# A nanobody against a phage DNA-adenine methyltransferase, one side chain at a time

The target is a phage N-6-adenine-methyltransferase, an enzyme that adds methyl groups to adenines in DNA. The sequence used may be only one domain of it.

Target sequence: MNTRFEKSVRSSDEWYTPKEVLKALGRFDLDPCAPIRPLWPTAEVMYDRNMDGLSLKWEGRVWLNPPYSRPLIEQFVRKLAEHGNGIALLFNRCDSKMFQDVIFEKATGMKFLRHRIRFYRPDGTRGDSPGCGSILIAFGVENAEVLKNCSIEGKYVQLN

The binder is a nanobody, numbered sequentially along the chain shown.

Starting nanobody: QVQLVESGGGLVQPGGSLRLSCAASGSDFIILQSGWYRQAPGKQRELVAHITRTGTTYYADSVKGRFTISRDNAKNTVYLQMNSLKPEDTAVYYCNEYGRLKGSSFWDPGGYRFSWGQGTQVTVSS

Predicted starting complex, target first:
Amino acid sequence: MNTRFEKSVRSSDEWYTPKEVLKALGRFDLDPCAPIRPLWPTAEVMYDRNMDGLSLKWEGRVWLNPPYSRPLIEQFVRKLAEHGNGIALLFNRCDSKMFQDVIFEKATGMKFLRHRIRFYRPDGTRGDSPGCGSILIAFGVENAEVLKNCSIEGKYVQLN
Amino acid sequence: QVQLVESGGGLVQPGGSLRLSCAASGSDFIILQSGWYRQAPGKQRELVAHITRTGTTYYADSVKGRFTISRDNAKNTVYLQMNSLKPEDTAVYYCNEYGRLKGSSFWDPGGYRFSWGQGTQVTVSS
Repeated sequence: MNTRFEKSVRSSDEWYTPKEVLKALGRFDLDPCAPIRPLWPTAEVMYDRNMDGLSLKWEGRVWLNPPYSRPLIEQFVRKLAEHGNGIALLFNRCDSKMFQDVIFEKATGMKFLRHRIRFYRPDGTRGDSPGCGSILIAFGVENAEVLKNCSIEGKYVQLN
Repeated sequence: QVQLVESGGGLVQPGGSLRLSCAASGSDFIILQSGWYRQAPGKQRELVAHITRTGTTYYADSVKGRFTISRDNAKNTVYLQMNSLKPEDTAVYYCNEYGRLKGSSFWDPGGYRFSWGQGTQVTVSS
């Protein structure tokens, strides 16, 4: 269940990650949860909500900012874990079943961001600061190295 | 700037086949993703098929096994091969494309375009 703050920031699948975050992590090959009309590209190939991204083939380096709705959020995170090459952006809810059962068991590393991300609305305006912080979660050693060394401020934690 | 022109629609009997084409004009774009949608009278527009630049395809359950999307990059054209047509496939079919201006940087949002065609009618009737 989403908190009031999480629901207010992620009430739509159309919230947009700032391009500075994406630039700091490098180019991605696939975003399986992209907005229908992106303000800027999140990846070379983007699956939007009109395409069932869970049923499609994932190739290359994946960027995942999943919808915060059950059961979709866990399904996307599990598919990324099975894929083994990518970075997810999630809210800091480490007590959730998804974190305990999937992320801590499968991710290579994570970075707890120092500053909260202000996502953009579809009209290009900046949203409010969310009710909790964000975590970048790496699957695969190259993505973990990116998290460790990138310019985004935060604390890197090695997992698997 | 990118103009999409659908063709290949028409009247066909149940069980028949049609091949739709969507030609993109404005040769300064690299087409990244292409899709076909359809809208029957009184219904919402729905995604029928989609193809990515890397060749990954998606099909709606109602057309799986009967329709095939493909792309000819040399002709800048996307196709929808429709086999085993049924009366419920009757609709106006629209293509859409998402492209990037040649020479623009990956991070320049001003170089991207999302475009719709004007539509082509497909009618499946005895």

In the starting model, the nanobody's long CDR3 loop covers much of the site. Its Phe106 and Trp107 lie against target Arg27, with Phe106 also on Pro41 and Ala43, and Trp107 on Leu22 and Lys23. Tyr98 rests on target Pro38 and Met46, Pro109 on Trp40, and Tyr112 on Pro41. Arg53 and Arg100 pair with the acidic Glu44. Gln33 hydrogen-bonds to the backbone of Met46, while Leu47, His50 and Tyr58 cover target Asn50, Met51 and Leu56. Structures and outcomes alike are computed, not measured: each effect comes from comparing the interface scores a prediction model gave to the two versions.

1. The first mutant carried Y112W, in CDR3. Tyr112 had been resting on target Pro41. Given Y112W, the variant was expected to surpass the starting design in binding the target, and it became the reference. Trp112 kept the contact with Pro41, although Thr52 lost its touch on Tyr47. Tryptophan's larger aromatic face probably suits the proline.

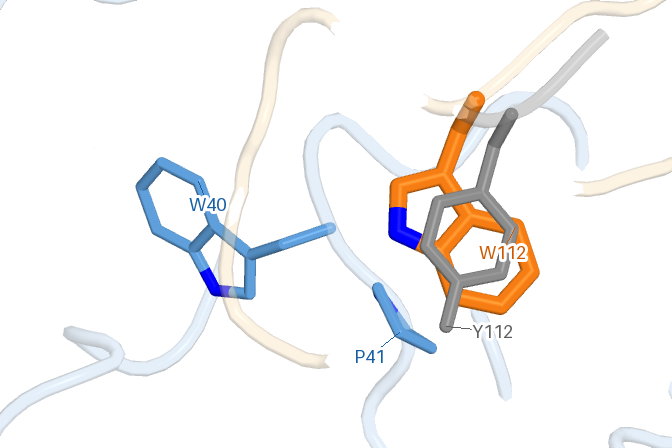
The Y112W substitution beside target residues Trp40 and Pro41, with the old side chain in gray, the new one in orange and the target's residues in blue. Throughout, dashed lines are the polar contacts of just the one model drawn; the text follows the consensus of the predictions, so the two can differ.

2. Next came L32M in CDR1 plus F106Y in CDR3. Leu32 had only grazed target Glu44, while Phe106 lay against Arg27, Pro41 and Ala43. The predicted grip of the L32M plus F106Y variant on the target loosened, so the reference stood. Met32 settled on Glu44, but Tyr106 no longer reached Ala43. The hydroxyl added to a ring in a largely nonpolar spot may have hurt, though the pair was not separated.

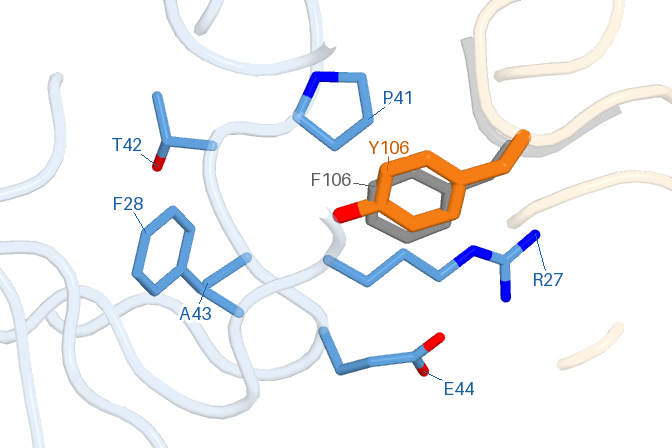
The F106Y substitution, with target residues Arg27, Phe28, Pro41, Thr42, Ala43 and Glu44.

3. This mutant combined F106L and F114L, both in CDR3. Phe106 still covered Arg27, Pro41 and Ala43 of the target, and Phe114 touched Arg37. Introduced into this binder, F106L plus F114L was a predicted setback for binding, and neither was kept. The model placed neither leucine reliably, so the contacts cannot explain the result. Loss of the broad aromatic ring at 106 is one possible reason.

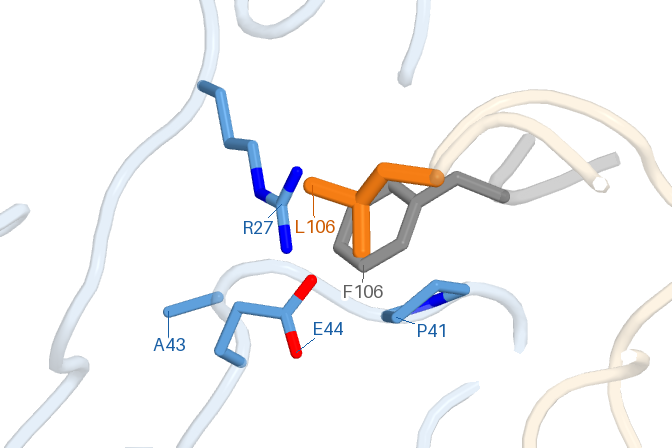
The F106L substitution, with target residues Arg27, Pro41, Ala43 and Glu44.

4. R53H in CDR2 was paired with Y98W in CDR3. In the reference, Arg53 had no steady contact with the target, and Tyr98 sat on Pro38 and Met46. R53H plus Y98W, when placed in the reference, favorably shifted predicted binding to the target, and both were carried forward. His53 gained a hydrogen bond to Glu44 and lay against it, Trp98 held the same two residues as before, and Phe106 also reached Glu44. The new contacts point toward histidine's polar pairing with the acid, but the two substitutions were never tested apart.

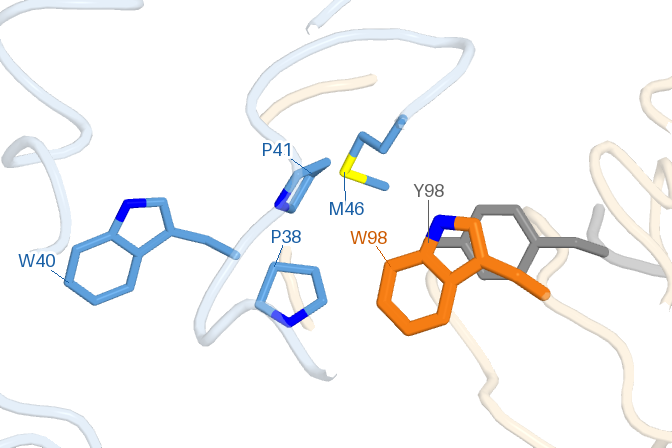
The Y98W substitution, with target residues Pro38, Trp40, Pro41 and Met46.

5. W98R revisited the same CDR3 position, where Trp98 had been resting on target Pro38 and Met46. Given W98R, the variant was expected to surpass the reference in binding the target, and Arg98 was carried forward. It gave up the packing for a hydrogen bond to the backbone of Met46. Arg100 regained its salt bridge with Glu44, while Thr52 lost Val45. A long, positively charged side chain probably suits this more polar edge, which has the acidic Asp48 nearby.

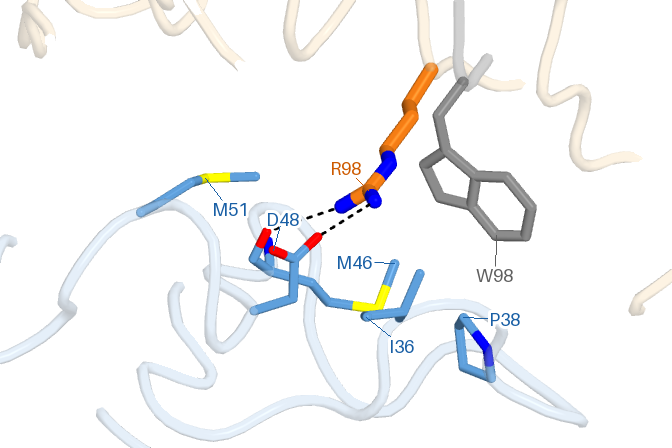
The W98R substitution, with target residues Ile36, Pro38, Met46, Asp48 and Met51.

6. F106W enlarged the ring at 106, where Phe106 lay on target Arg27, Ala43 and Glu44. The predicted grip of the F106W variant neither tightened nor loosened, so Phe106 stayed. Trp106 spread over Gly26, Arg27, Phe28, Pro41, Thr42 and Ala43, but the neighboring Trp107 lost Leu22 and Gly26. The bulkier ring seems to have gained surface at its neighbor's expense.

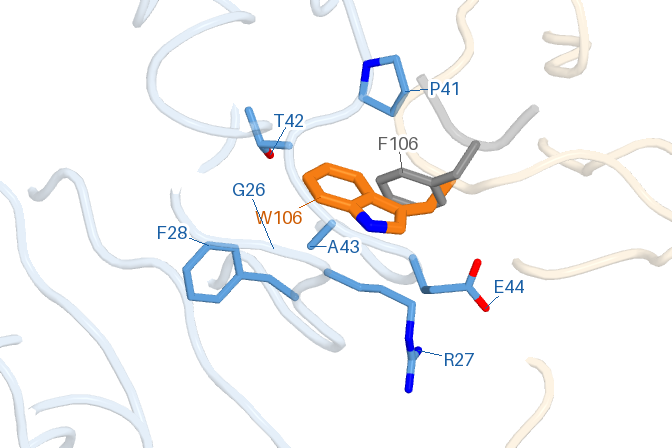
The F106W substitution, with target residues Gly26, Arg27, Phe28, Pro41, Thr42, Ala43 and Glu44.

7. T54N in CDR2 was joined to W107D in CDR3. Thr54 hydrogen-bonded to target Glu59, and Trp107 covered Leu22, Lys23, Gly26 and Arg27. Introduced into this binder, T54N plus W107D was a predicted setback for binding, and neither was kept. Asn54 merely brushed Val45 and Glu59, Asp107 scarcely met Lys23, and Arg100 lost its salt bridge with Glu44. Despite the basic residues nearby, a small charged side chain is probably a poor replacement for nonpolar cover on Leu22.

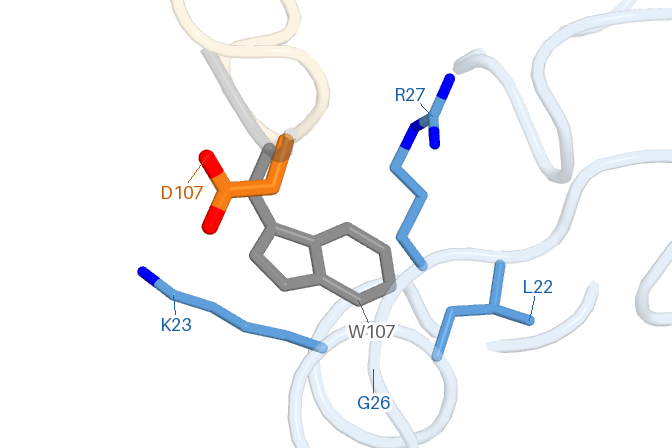
The W107D substitution, with target residues Leu22, Lys23, Gly26 and Arg27.

8. Y58F removed a single hydroxyl from CDR2. Tyr58 had been resting on target Met51 and Leu56. Y58F, when placed in the reference, left predicted binding to the target about where it was, and Tyr58 stayed. Phe58 lay on the same two residues, which suggests that the ring does most of the work here.

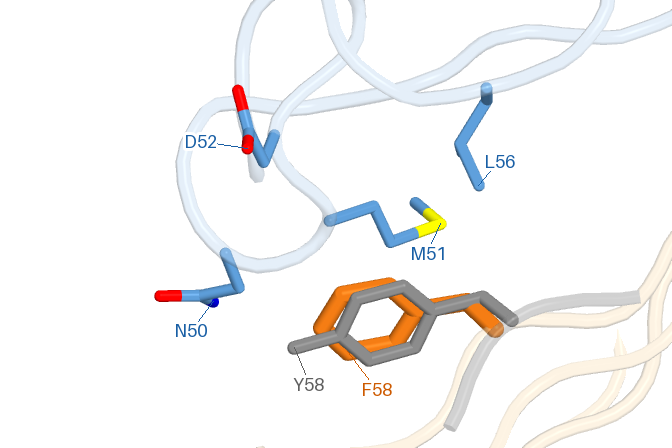
The Y58F substitution, with target residues Asn50, Met51, Asp52 and Leu56.

9. Q33N in CDR1 was combined with W107Y in CDR3. Gln33 lay on target Val45 and Met46 and hydrogen-bonded to the backbone of Met46, while Trp107 covered Leu22, Lys23, Gly26 and Arg27. Given Q33N plus W107Y, the variant was expected to fall far short of the reference in binding the target, and it was dropped. Neither new side chain could be placed with confidence. Asparagine is shorter than glutamine and may not reach as well, but the blame cannot be divided.

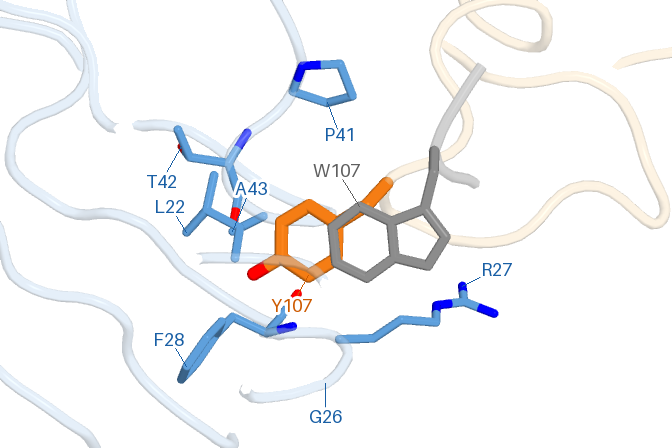
The W107Y substitution, laid onto the earlier design's pose, with target residues Leu22, Gly26, Arg27, Phe28, Pro41, Thr42 and Ala43.

10. L32F put an aromatic ring in CDR1, where Leu32 lay against target Glu44. The predicted grip of the L32F variant stayed about as it was, and Leu32 was retained. Phe32 kept the contact with Glu44. Elsewhere Thr52 gained Val45 while Arg100 lost its salt bridge with Glu44, changes that may have offset each other.

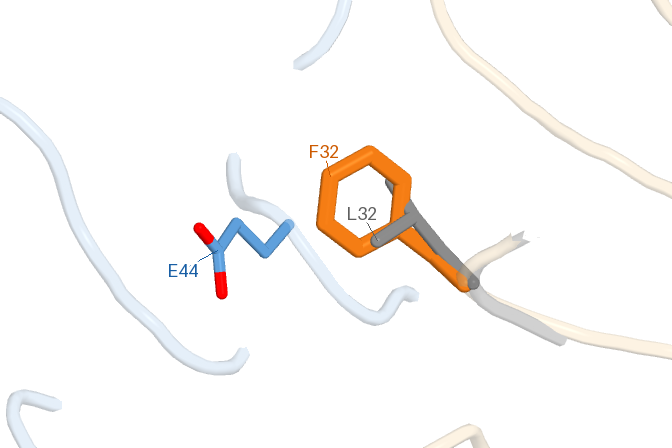
The L32F substitution, with target residue Glu44.

11. T52S trimmed a methyl group in CDR2, where Thr52 only skimmed target Val45 and Tyr47. Introduced into this binder, T52S was a roughly neutral change for predicted binding, and Thr52 stayed. Ser52 rested on Val45, and His50 reached Tyr47. Both residues are small and carry a hydroxyl, so a small effect is unsurprising.

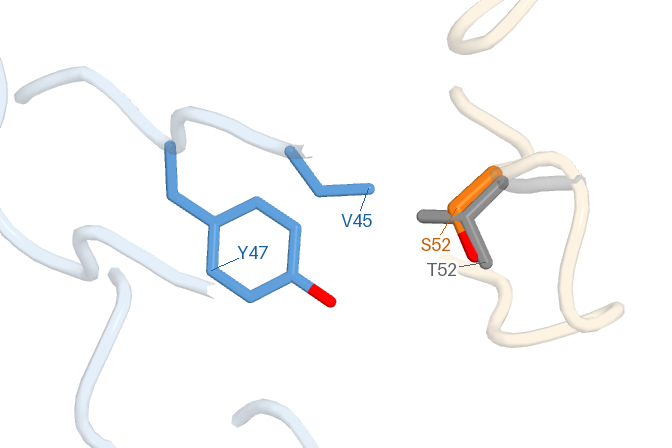
The T52S substitution, with target residues Val45 and Tyr47.

12. T54Y placed a large ring in CDR2, where Thr54 hydrogen-bonded to target Glu59. T54Y, when placed in the reference, left predicted binding to the target about where it was, and Thr54 stayed. Tyr54 hydrogen-bonded to Glu44 instead and lay on Val45 and Glu59, but Arg100 lost its salt bridge with Glu44. The added surface was probably offset by that lost charge pairing.

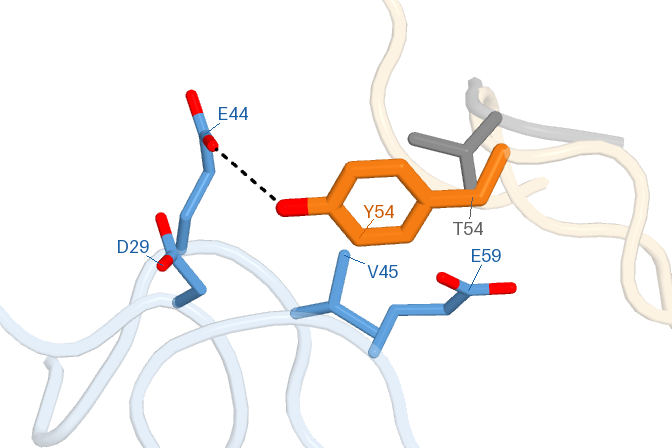
The T54Y substitution, with target residues Asp29, Glu44, Val45 and Glu59.

13. W107L was paired with F114L, both in CDR3. Trp107 covered target Leu22, Lys23, Gly26 and Arg27, while Phe114 had no steady contact. Given W107L plus F114L, the variant was expected to surpass the reference in binding the target, and both were carried forward. Leu107 kept Leu22 and Lys23, Phe106 added Pro41 and Thr42, and Trp112 added Trp40. A smaller nonpolar side chain at 107 may let its neighbors settle closer, though F114L could have contributed.

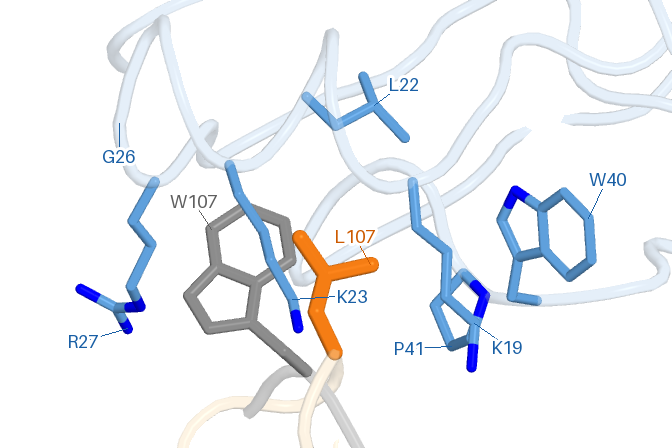
The W107L substitution, with target residues Lys19, Leu22, Lys23, Gly26, Arg27, Trp40 and Pro41.

14. Y58F returned, now together with F106W. Tyr58 hydrogen-bonded to the backbone of target Asn50 and lay on Met51 and Leu56, while Phe106 covered Arg27, Pro41, Thr42, Ala43 and Glu44. The predicted grip of the Y58F plus F106W variant loosened, and the reference stood. Phe58 lost the hydrogen bond. Trp106 took up Leu22 and Gly26 but let go of Pro41, Ala43 and Glu44, and Trp112 swapped Trp40 for Met46. The larger ring probably fits less well beside Leu107, though the pair was not separated.

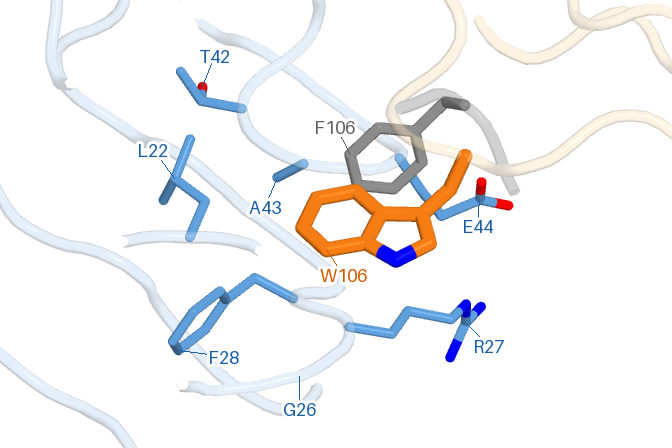
The F106W substitution, with target residues Leu22, Gly26, Arg27, Phe28, Thr42, Ala43 and Glu44.

15. R98K exchanged one basic residue for another in CDR3, where Arg98 rested on target Met46. Introduced into this binder, R98K was a roughly neutral change for predicted binding, and Arg98 stayed. Lys98 touched Met46 and Asp48 only lightly, and Trp112 moved from Trp40 to Met46. The retained positive charge may explain the small effect.

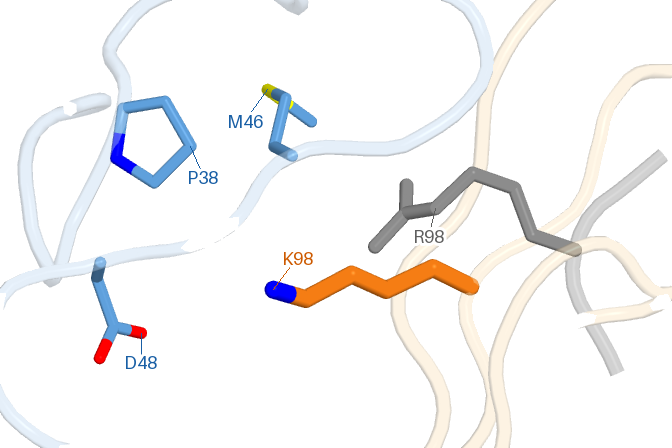
The R98K substitution, with target residues Pro38, Met46 and Asp48.

16. Y58F was next joined to R98E. Tyr58 again held the backbone of target Asn50, along with Met51 and Leu56, and Arg98 rested on Met46. Y58F plus R98E, when placed in the reference, shifted predicted binding to the target strongly and unfavorably, so neither was kept. Phe58 lost its hydrogen bond, Glu98 hardly met Met46, Gln33 lost its packing on Met46, and Trp112 came off Trp40. A negative charge near Asp48 is a likely cause.

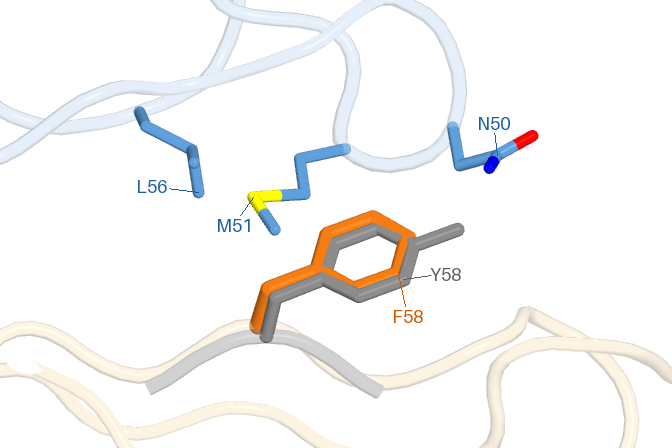
The Y58F substitution, with target residues Asn50, Met51 and Leu56.

17. L32F came back alongside L107F. Leu32 lay on target Glu44, and Leu107 on Leu22 and Lys23. Given L32F plus L107F, the variant was expected to fall short of the reference in binding the target, and it was set aside. Both phenylalanines kept their predecessors' contacts, but Trp112 lost Trp40. The larger ring at 107 may have disturbed that neighbor, though the contacts explain little.

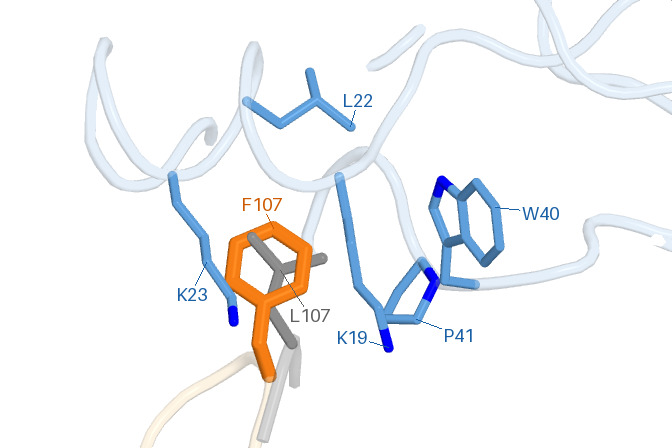
The L107F substitution, with target residues Lys19, Leu22, Lys23, Trp40 and Pro41.

The overall best was therefore the mutant from paragraph 13, carrying R53H, Y98R, W107L, Y112W and F114L relative to the start. It is predicted to bind far better than the starting design.

Final nanobody: QVQLVESGGGLVQPGGSLRLSCAASGSDFIILQSGWYRQAPGKQRELVAHITHTGTTYYADSVKGRFTISRDNAKNTVYLQMNSLKPEDTAVYYCNERGRLKGSSFLDPGGWRLSWGQGTQVTVSS

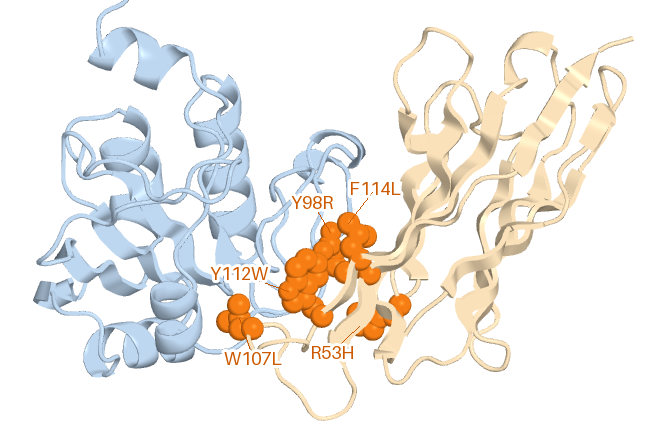
The whole final complex, with the target in pale blue, the binder in pale orange and the side chains that differ from the start as orange spheres.

## What this target wants from a binder

The predictions favor a CDR3 that lays nonpolar side chains over target Leu22, Arg27, Trp40 and Pro41. Tryptophan at 112 suits Pro41. Phenylalanine remains the best choice seen at 106: tryptophan only matched it alone, and tyrosine and leucine appeared only in weaker pairs. At 107, leucine is favored over tryptophan, with F114L sharing the credit; aspartate, tyrosine and phenylalanine all came in losing pairs.

Position 98 calls for a positive charge. Arginine beat tryptophan on its own, lysine did about as well as arginine, and glutamate, tested alongside Y58F, accompanied a steep predicted loss. Around the acidic Glu44, Arg100 and possibly His53 offer suitable partners.

In CDR1, keeping Gln33 is prudent, since its one replacement was in a much weaker pair. An aromatic ring at 58 covers Met51 and Leu56; its hydroxyl mattered little when tested alone, before Leu107 was in place. Positions 32, 52 and 54 tolerated some single changes but offered no predicted gain. The main things to avoid are negative charge near Asp48 and swaps that trade away nonpolar cover around Leu22 and Pro41.